Designing a minibinder against RsfS

The target was RsfS, a bacterial ribosomal silencing factor. The site spanned a strand surface bearing Glu84, Trp91 and Leu93, a loop around Ile47, and a helical stretch from Tyr112 to Leu117.

Target sequence: MGPSESPGGKVVIDLDSLEKVRIIASTVRDKKAKDVTVLELKEISIITDYFVVCSGESTTQVRAIVDHIEERLRSQGFRPAGVEGYRNSQWILMDFGDVIVHVFEDETRKFYTIEKLWLDAPRIEI

The starting binder, 63 residues long, met this site mainly through its first and third helices.

Starting sequence: RRFKYRLRIMKQFAKELAAGNEEGQKALEEVEKLAEEEDEDDEDDEEIFQAFIDLMDFLLKLQ

Modelled complex:
């Protein structure tokens, strides 16, 4: 979650959660990610405000997508609090706090089908 | 750790799915006891991660 402007202090430039989502979605599409889905969780769960879920056709593409996200958000001054699954690249999670990114290899996404756990979450068109 | 963040997500979501359902809360408690043992530095327990996946499938069927 990005900081907000503080009274009496310097203005802190801040990306809101949806702006992060837009950057991430654009980034994964640049790397030809498939089935890019954005789930809005902020009124449904305390876990995070948004999930971004997408797929690559191979673990090589999954890794490339994640590397590109890391590069883009680092250039904006943001680093993930954690990245998990990078070694095998079948399912990589990037935790940006208010946005969590899931990048799957195609068959792994079908196996876990995690989107079914949030069928009631609004999907956001980006 | 193989599943640290993914397990954290699964734990939190399972808590939300089990809320308000006594049978679901009992099932969650059983799996959380297993996860507490593994959280003491057992990074490779794929069985615990799969147990949470199975728990969530069960909880969804209770909905």
């Amino acid at each position: 979650m990005g900081p907000s402007e503080s009274p009496g202090g310097k203005v802190v430039i801040d990306l809101d959660s949806l702006e992060k989502v837009r950057i991430i979605a654009s980034t994964v599409r640049d790397k030809k990610a498939k089935d890019v889905t954005v789930l809005e969780l902020k009124e449904i769960s305390i876990i995070t405000d948004y999930f971004v879920v997408c797929s690559g056709e191979s673990t090589t593409q999954v890794r490339a997508i994640v590397d590109h996200i890391e590069e883009r958000l680092r250039s904006q001054g943001f680093r993930p609090a954690g990245v998990e699954g990078y070694r095998n690249s079948q399912w990589i999670l990037m935790d940006f706090g208010d946005v969590i990114v899931h990048v799957f290899e195609d068959e792994t996404r079908k196996f876990y089908t995690i989107e079914k756990l949030w069928l009631d979450a609004p999907r956001i068109e980006i | 750790r193989r599943f640290k963040y993914r397990l954290r997500i699964m734990k939190q979501f399972a808590k939300e799915l089990a809320a308000g359902n006594e049978e679901g809360q009992k099932a969650l408690e059983e799996v959380e006891k297993l996860a507490e043992e593994e959280d003491e530095d057992d990074e490779d327990d794929e069985e615990i991660f799969q147990a949470f996946i199975d728990l969530m499938d069960f909880l969804l069927k209770l909905q």

All structures and binding effects here were modeled, and none was tested experimentally. Each mutant carried substitutions in the binder and was compared with the parent sequence, the best design up to that point.

1. With p.Gln12Asp in place, the target was predicted to be engaged far better than by the starting sequence. Both side chains rested against target Ile47 in much the same way. Binder Phe13 gained target Leu41 while binder Ile9 left Ile47, which hardly explained so large a gain. This mutant became the parent sequence.

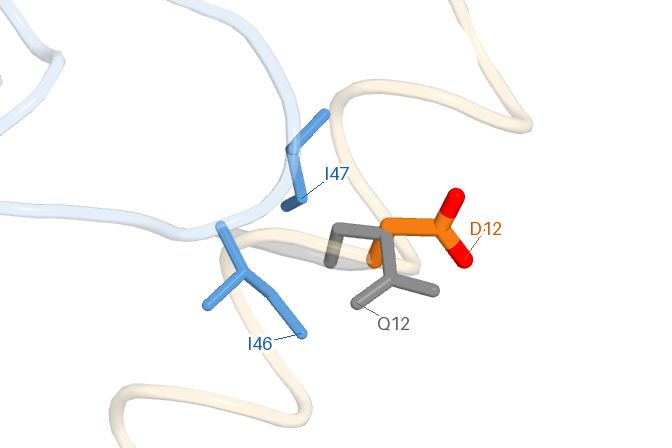
p.Gln12Asp beside target Ile46 and Ile47, with the old side chain gray, the new one orange and target residues blue. The close-ups each come from a single predicted structure, whose polar contacts are dashed; some don't hold up in repeat predictions, and the text doesn't count them.

2. For p.Glu46Arg, the prediction was better binding. Glutamate in this third-helix position had touched only target Phe111. Arginine kept that contact, reached Tyr112, hydrogen-bonded to Gln90 and Thr108, and formed a salt bridge with Glu107. A long, positive hydrogen-bond donor apparently suited this polar rim, and it was carried forward.

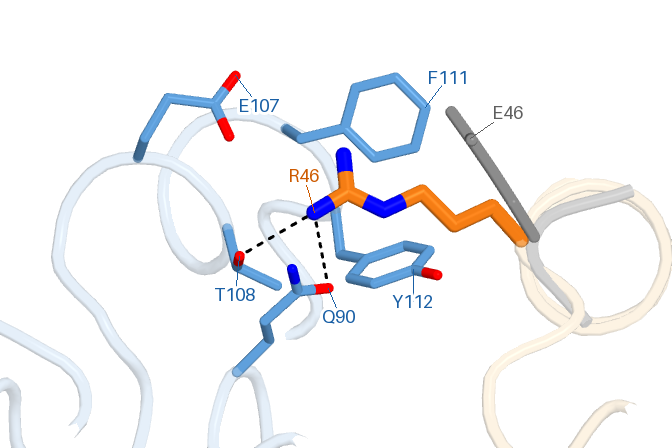
p.Glu46Arg with target Gln90, Glu107, Thr108, Phe111 and Tyr112.

3. The binder was altered by p.Arg6Met, p.Glu16Gln and p.Gln50Lys, and its predicted grip loosened sharply. No reliable pose emerged. Methionine could not reproduce the salt bridge from binder Arg6 to target Glu84, but the blame could not be pinned on one substitution.

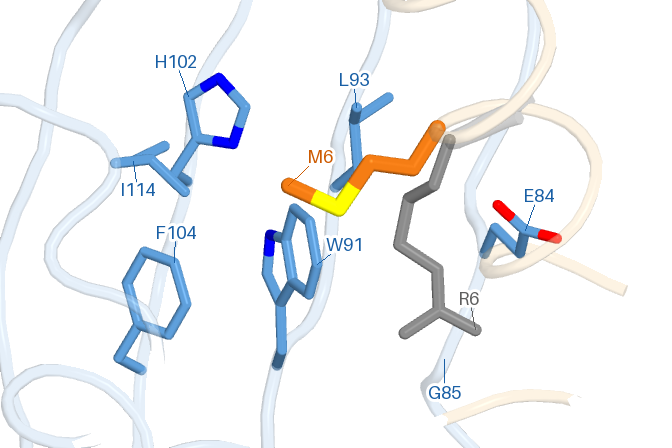
p.Arg6Met overlaid on the earlier pose, near target Glu84, Trp91 and Leu93.

4. With p.Phe13His, modeled engagement was worse than the parent's. In the first helix, phenylalanine had lain against target Leu41, Ser45, Ile47, Phe51 and Trp118. Histidine kept only Trp118 of these, hydrogen-bonding to it and to the Leu117 backbone. The new bonds apparently did not repay the lost hydrophobic packing here.

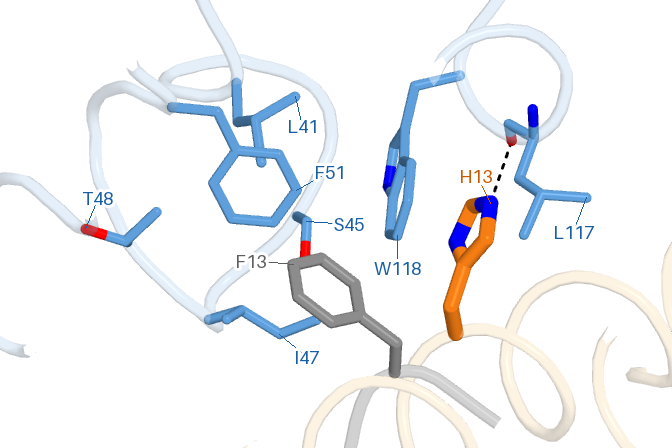
p.Phe13His with target Leu41, Ile47, Phe51, Leu117 and Trp118.

5. For p.Arg6His, p.Asp57Glu and p.Leu60Met together, the computed verdict was far worse. Binder His6 still hydrogen-bonded to target Glu84 but lost the salt bridge. Binder Glu57 gained one with target Lys116, and binder Met60 stayed on target Leu117. The binder's loop also released target Gly85 and Asn88, so several losses may have contributed.

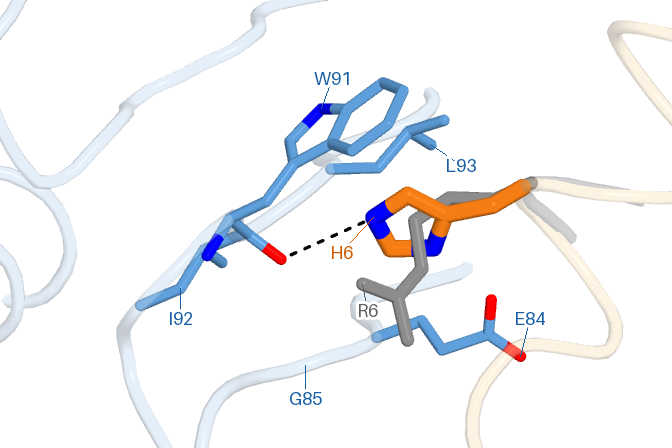
p.Arg6His with target Glu84, Trp91 and Leu93.

6. The substitution p.Glu43Lys greatly loosened the predicted grip. This loop glutamate had hydrogen-bonded to the target's Gly85 backbone and lain against Arg87. Lysine found no lasting partner, and neighboring binder Asp44 lost target Asn88. A positive charge was plausibly unwelcome so near an arginine.

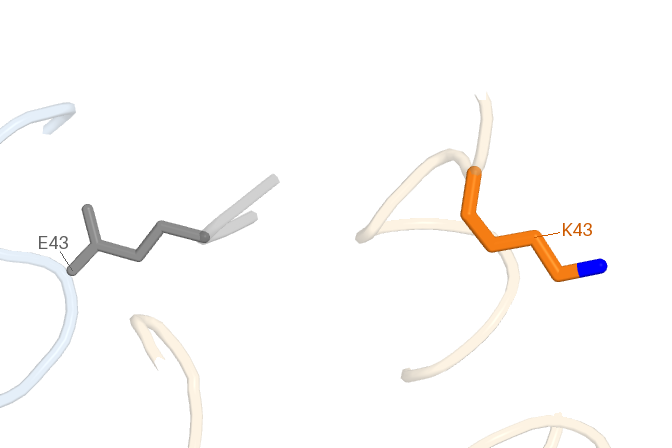
p.Glu43Lys, with the old binder overlaid on the new pose and no target residue close enough to draw.

7. With p.Phe13Arg, the target was predicted to be held less well than by the parent sequence. Arginine formed a salt bridge with target Asp120 and hydrogen-bonded to the Leu117 backbone, but gave up Leu41, Ile47 and Phe51. Again, polar bonds seemed insufficient compensation on their own.

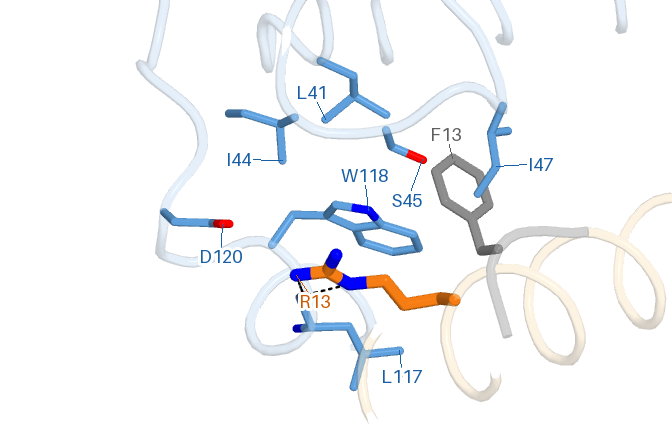
p.Phe13Arg with target Leu41, Ile47, Leu117, Trp118 and Asp120.

8. For p.Arg6Phe, p.Phe13Arg and p.Arg46Val, the prediction was far worse. The pose shifted. Binder Phe6 nestled among target Trp91, Leu93 and Trp118 but abandoned Glu84, while binder Arg13 paired with target Asp120. Binder Val46 could make none of arginine's polar bonds.

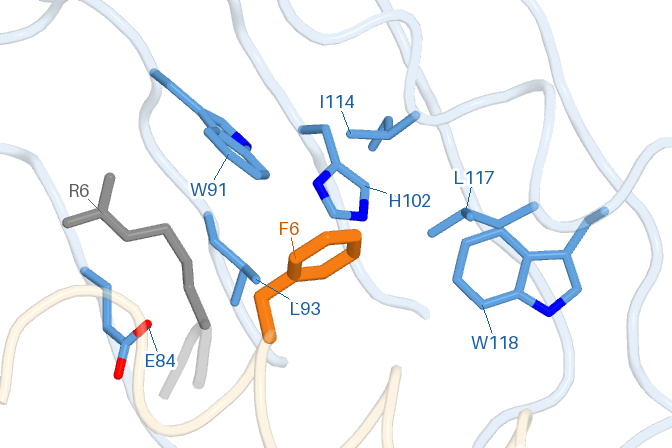
p.Arg6Phe with target Glu84, Trp91, Leu93 and Trp118.

9. The binder was altered by p.Glu16Gln alone, and its modeled grip weakened greatly. This first-helix glutamate had hydrogen-bonded to target Ser45 and the Ile46 backbone; glutamine bonded to the Ile44 backbone instead. A carboxylate accepts hydrogen bonds more strongly than an amide, which may have mattered in this pose.

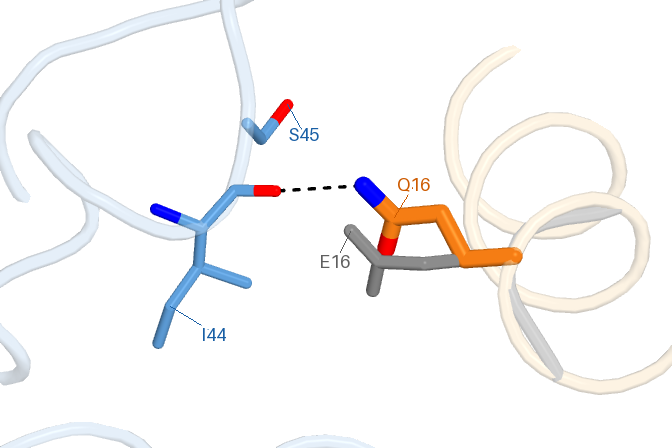
p.Glu16Gln near target Ile44 and Ser45, with the old binder overlaid on the new pose.

10. With p.Tyr5Leu, p.Glu16Tyr and p.Arg46Val, predicted engagement fell far below the parent's. In a shifted pose, binder Leu5 reached target Leu93 but lacked tyrosine's hydrogen bond to the Ala81 backbone. Binder Tyr16 and Val46 only grazed the target, leaving former polar anchors unreplaced.

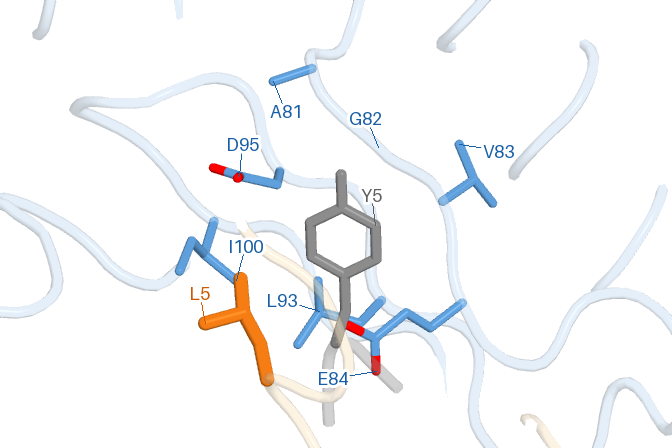
p.Tyr5Leu with target Ala81, Glu84, Leu93 and Asp95.

11. For p.Phe3Pro, p.Tyr5Met and p.Arg46Asp, the computed result was far worse. The pose moved, with binder position 3 still marginal and binder Met5 settling against target Ile47, Leu93 and Ile100. Binder Asp46 hydrogen-bonded to target Asn88 but lost arginine's partners, one possible cause of the decline.

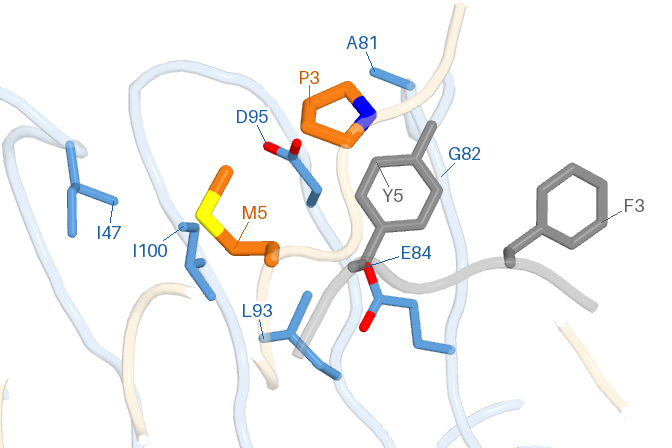
p.Tyr5Met and p.Phe3Pro with target Ile47, Glu84, Leu93 and Ile100.

12. Introducing p.Phe13Val severely loosened the predicted grip. The mutant could not be placed with confidence. Valine, though hydrophobic, was probably too short to span the gap between target Ile47 and Trp118.

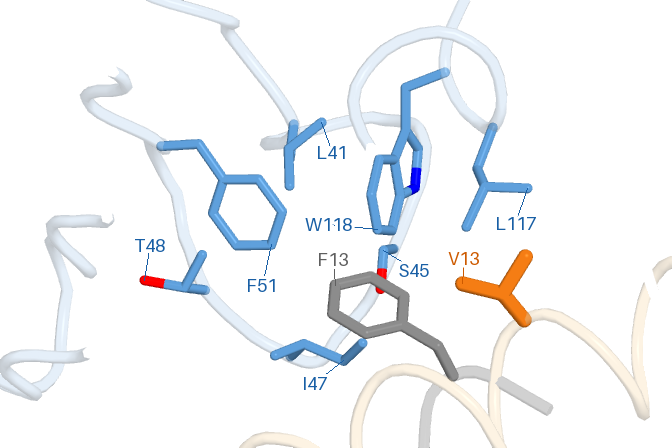
p.Phe13Val with target Ile47, Phe51 and Trp118.

13. With p.Arg2Leu, p.Arg6Met and p.Ile9Trp, the target was predicted to be engaged far less well. No trustworthy pose was found. Binder Arg2 had made no lasting contact, so losing binder Arg6's salt bridge or crowding the interface with tryptophan, where isoleucine had met target Ile100, seemed likelier causes.

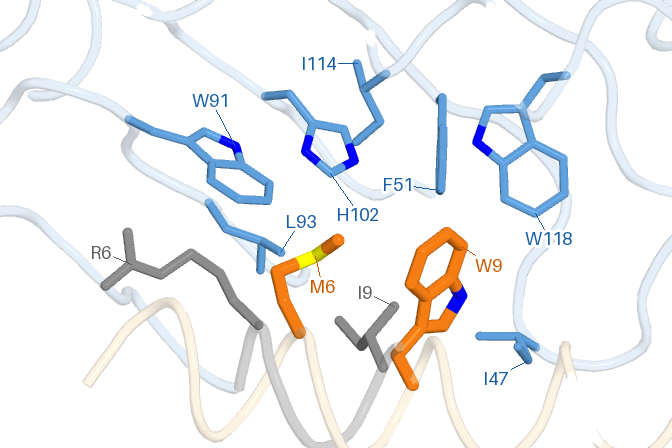
p.Arg6Met and p.Ile9Trp with target Ile47, Phe51, Trp91 and Leu93.

14. For p.Phe49Leu, the prediction was worse. Phenylalanine in the third helix had bridged target Trp91 and Tyr112, whereas leucine reached only Trp91. The binder's loop also lost target Gly85 and Asn88. This aromatic patch appeared to favor the larger, flat ring.

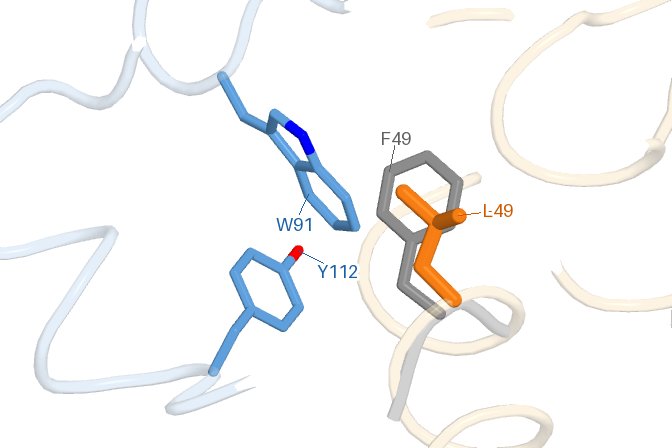
p.Phe49Leu with target Trp91 and Tyr112.

15. The binder was altered by p.Tyr5Leu, p.Phe13His and p.Glu16His, and its predicted grip tightened. In a shifted pose, binder Leu5 lay on target Leu93 and Ile100, binder His13 hydrogen-bonded to target Trp118 and the Leu117 backbone, and binder His16 met target Ile44 and bonded to Asp120. Binder Ile9 now covered target Ile47, Phe51 and Trp118, former partners of Phe13. Since His13 alone had fared worse, the gain seemed to depend on its companions. This mutant became the parent sequence.

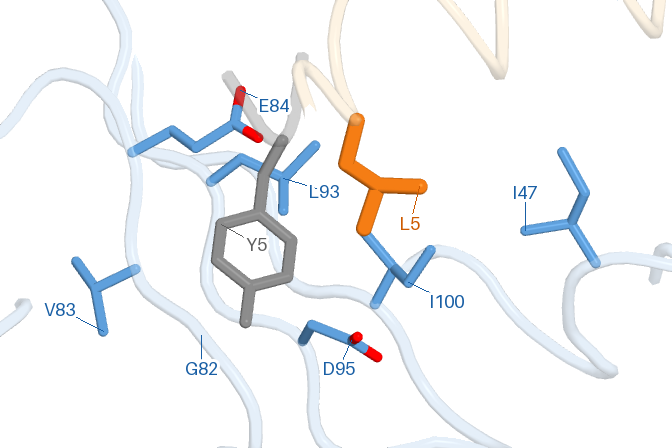
p.Tyr5Leu with target Glu84, Leu93, Asp95 and Ile100.

16. With p.Arg46Glu, p.Phe49Arg and p.Leu60Phe, modeled engagement was far worse than the new parent's. The pose shifted, and the new side chains only brushed the target. The hydrogen bonds to target Gln90 and Thr108 vanished along with the packing on Trp91 and Tyr112, probably unseating the third helix.

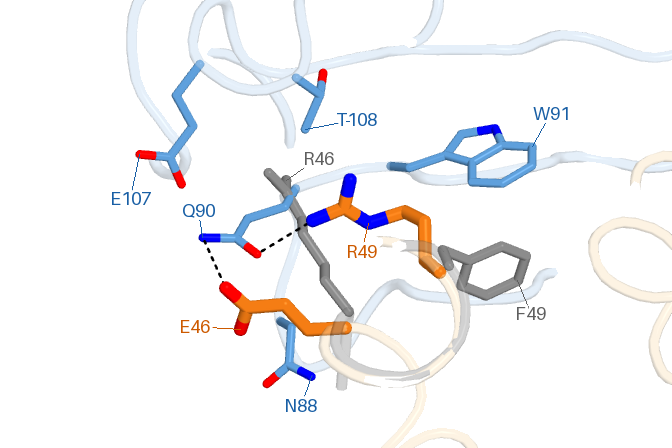
p.Arg46Glu and p.Phe49Arg near target Gln90, Trp91 and Thr108, with the old binder overlaid on the new pose.

17. For p.Leu60Tyr, the prediction was essentially no difference. Leucine, late in the third helix, had scarcely met the target. Tyrosine hydrogen-bonded to the target's backbone at Leu117, Leu119 and Asp120, but binder Asp57 lost its salt bridge to target Lys116. These changes may have canceled, and the parent sequence was kept.

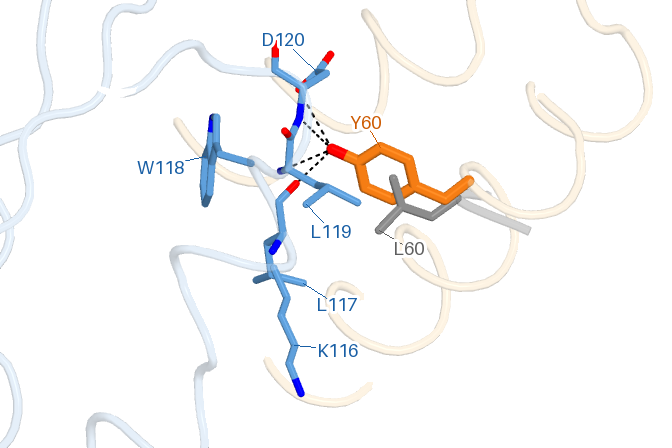
p.Leu60Tyr with target Lys116, Leu117, Leu119 and Asp120.

18. The substitutions p.Ile9Phe, p.Glu43Asp and p.Gln50Asn greatly loosened the predicted grip. Binder Phe9 gained target Leu93 and Ile100 but left Trp118. The shorter binder Asp43 lost an already faint contact, and binder Asn50 drew back from target Phe111. Their separate costs remained unresolved.

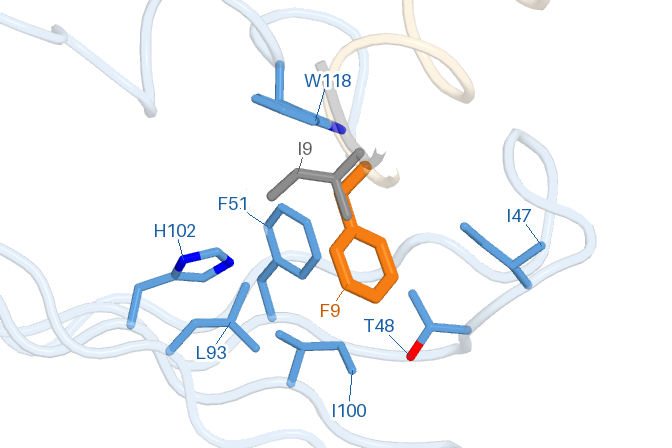
p.Ile9Phe with target Ile47, Phe51, Leu93, Ile100 and Trp118.

The best design was mutant 15, which combined p.Tyr5Leu, p.Gln12Asp, p.Phe13His, p.Glu16His and p.Glu46Arg. It had a confidently modeled interface and was predicted to bind far better than the starting sequence.

Final sequence: RRFKLRLRIMKDHAKHLAAGNEEGQKALEEVEKLAEEEDEDDEDDREIFQAFIDLMDFLLKLQ

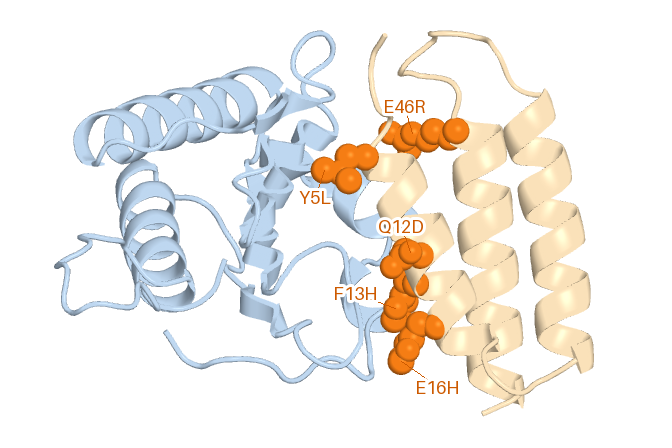
The final complex, with the target pale blue, the binder pale orange and side chains that differ from the start as orange spheres.

In the binder's first helix, the predictions favored hydrophobic Leu5 and Ile9 against the target's Leu93, Ile47 and Phe51, and Asp12 over glutamine. Binder Arg6 consistently looked worth keeping for target Glu84, although it was never replaced alone. Binder histidines at 13 and 16, bonding to target Trp118 and Asp120, were favored as a package with Leu5; otherwise, phenylalanine and glutamate did best there.

In the third helix, the predictions favored a long, positive side chain at binder position 46 for target Gln90 and Thr108, and an aromatic ring at 49 for target Trp91 and Tyr112. Binder position 60 tolerated tyrosine. The changes to avoid, by these predictions, were shrinking binder Phe13 or Phe49, placing lysine at 43, and swapping Glu16 for glutamine.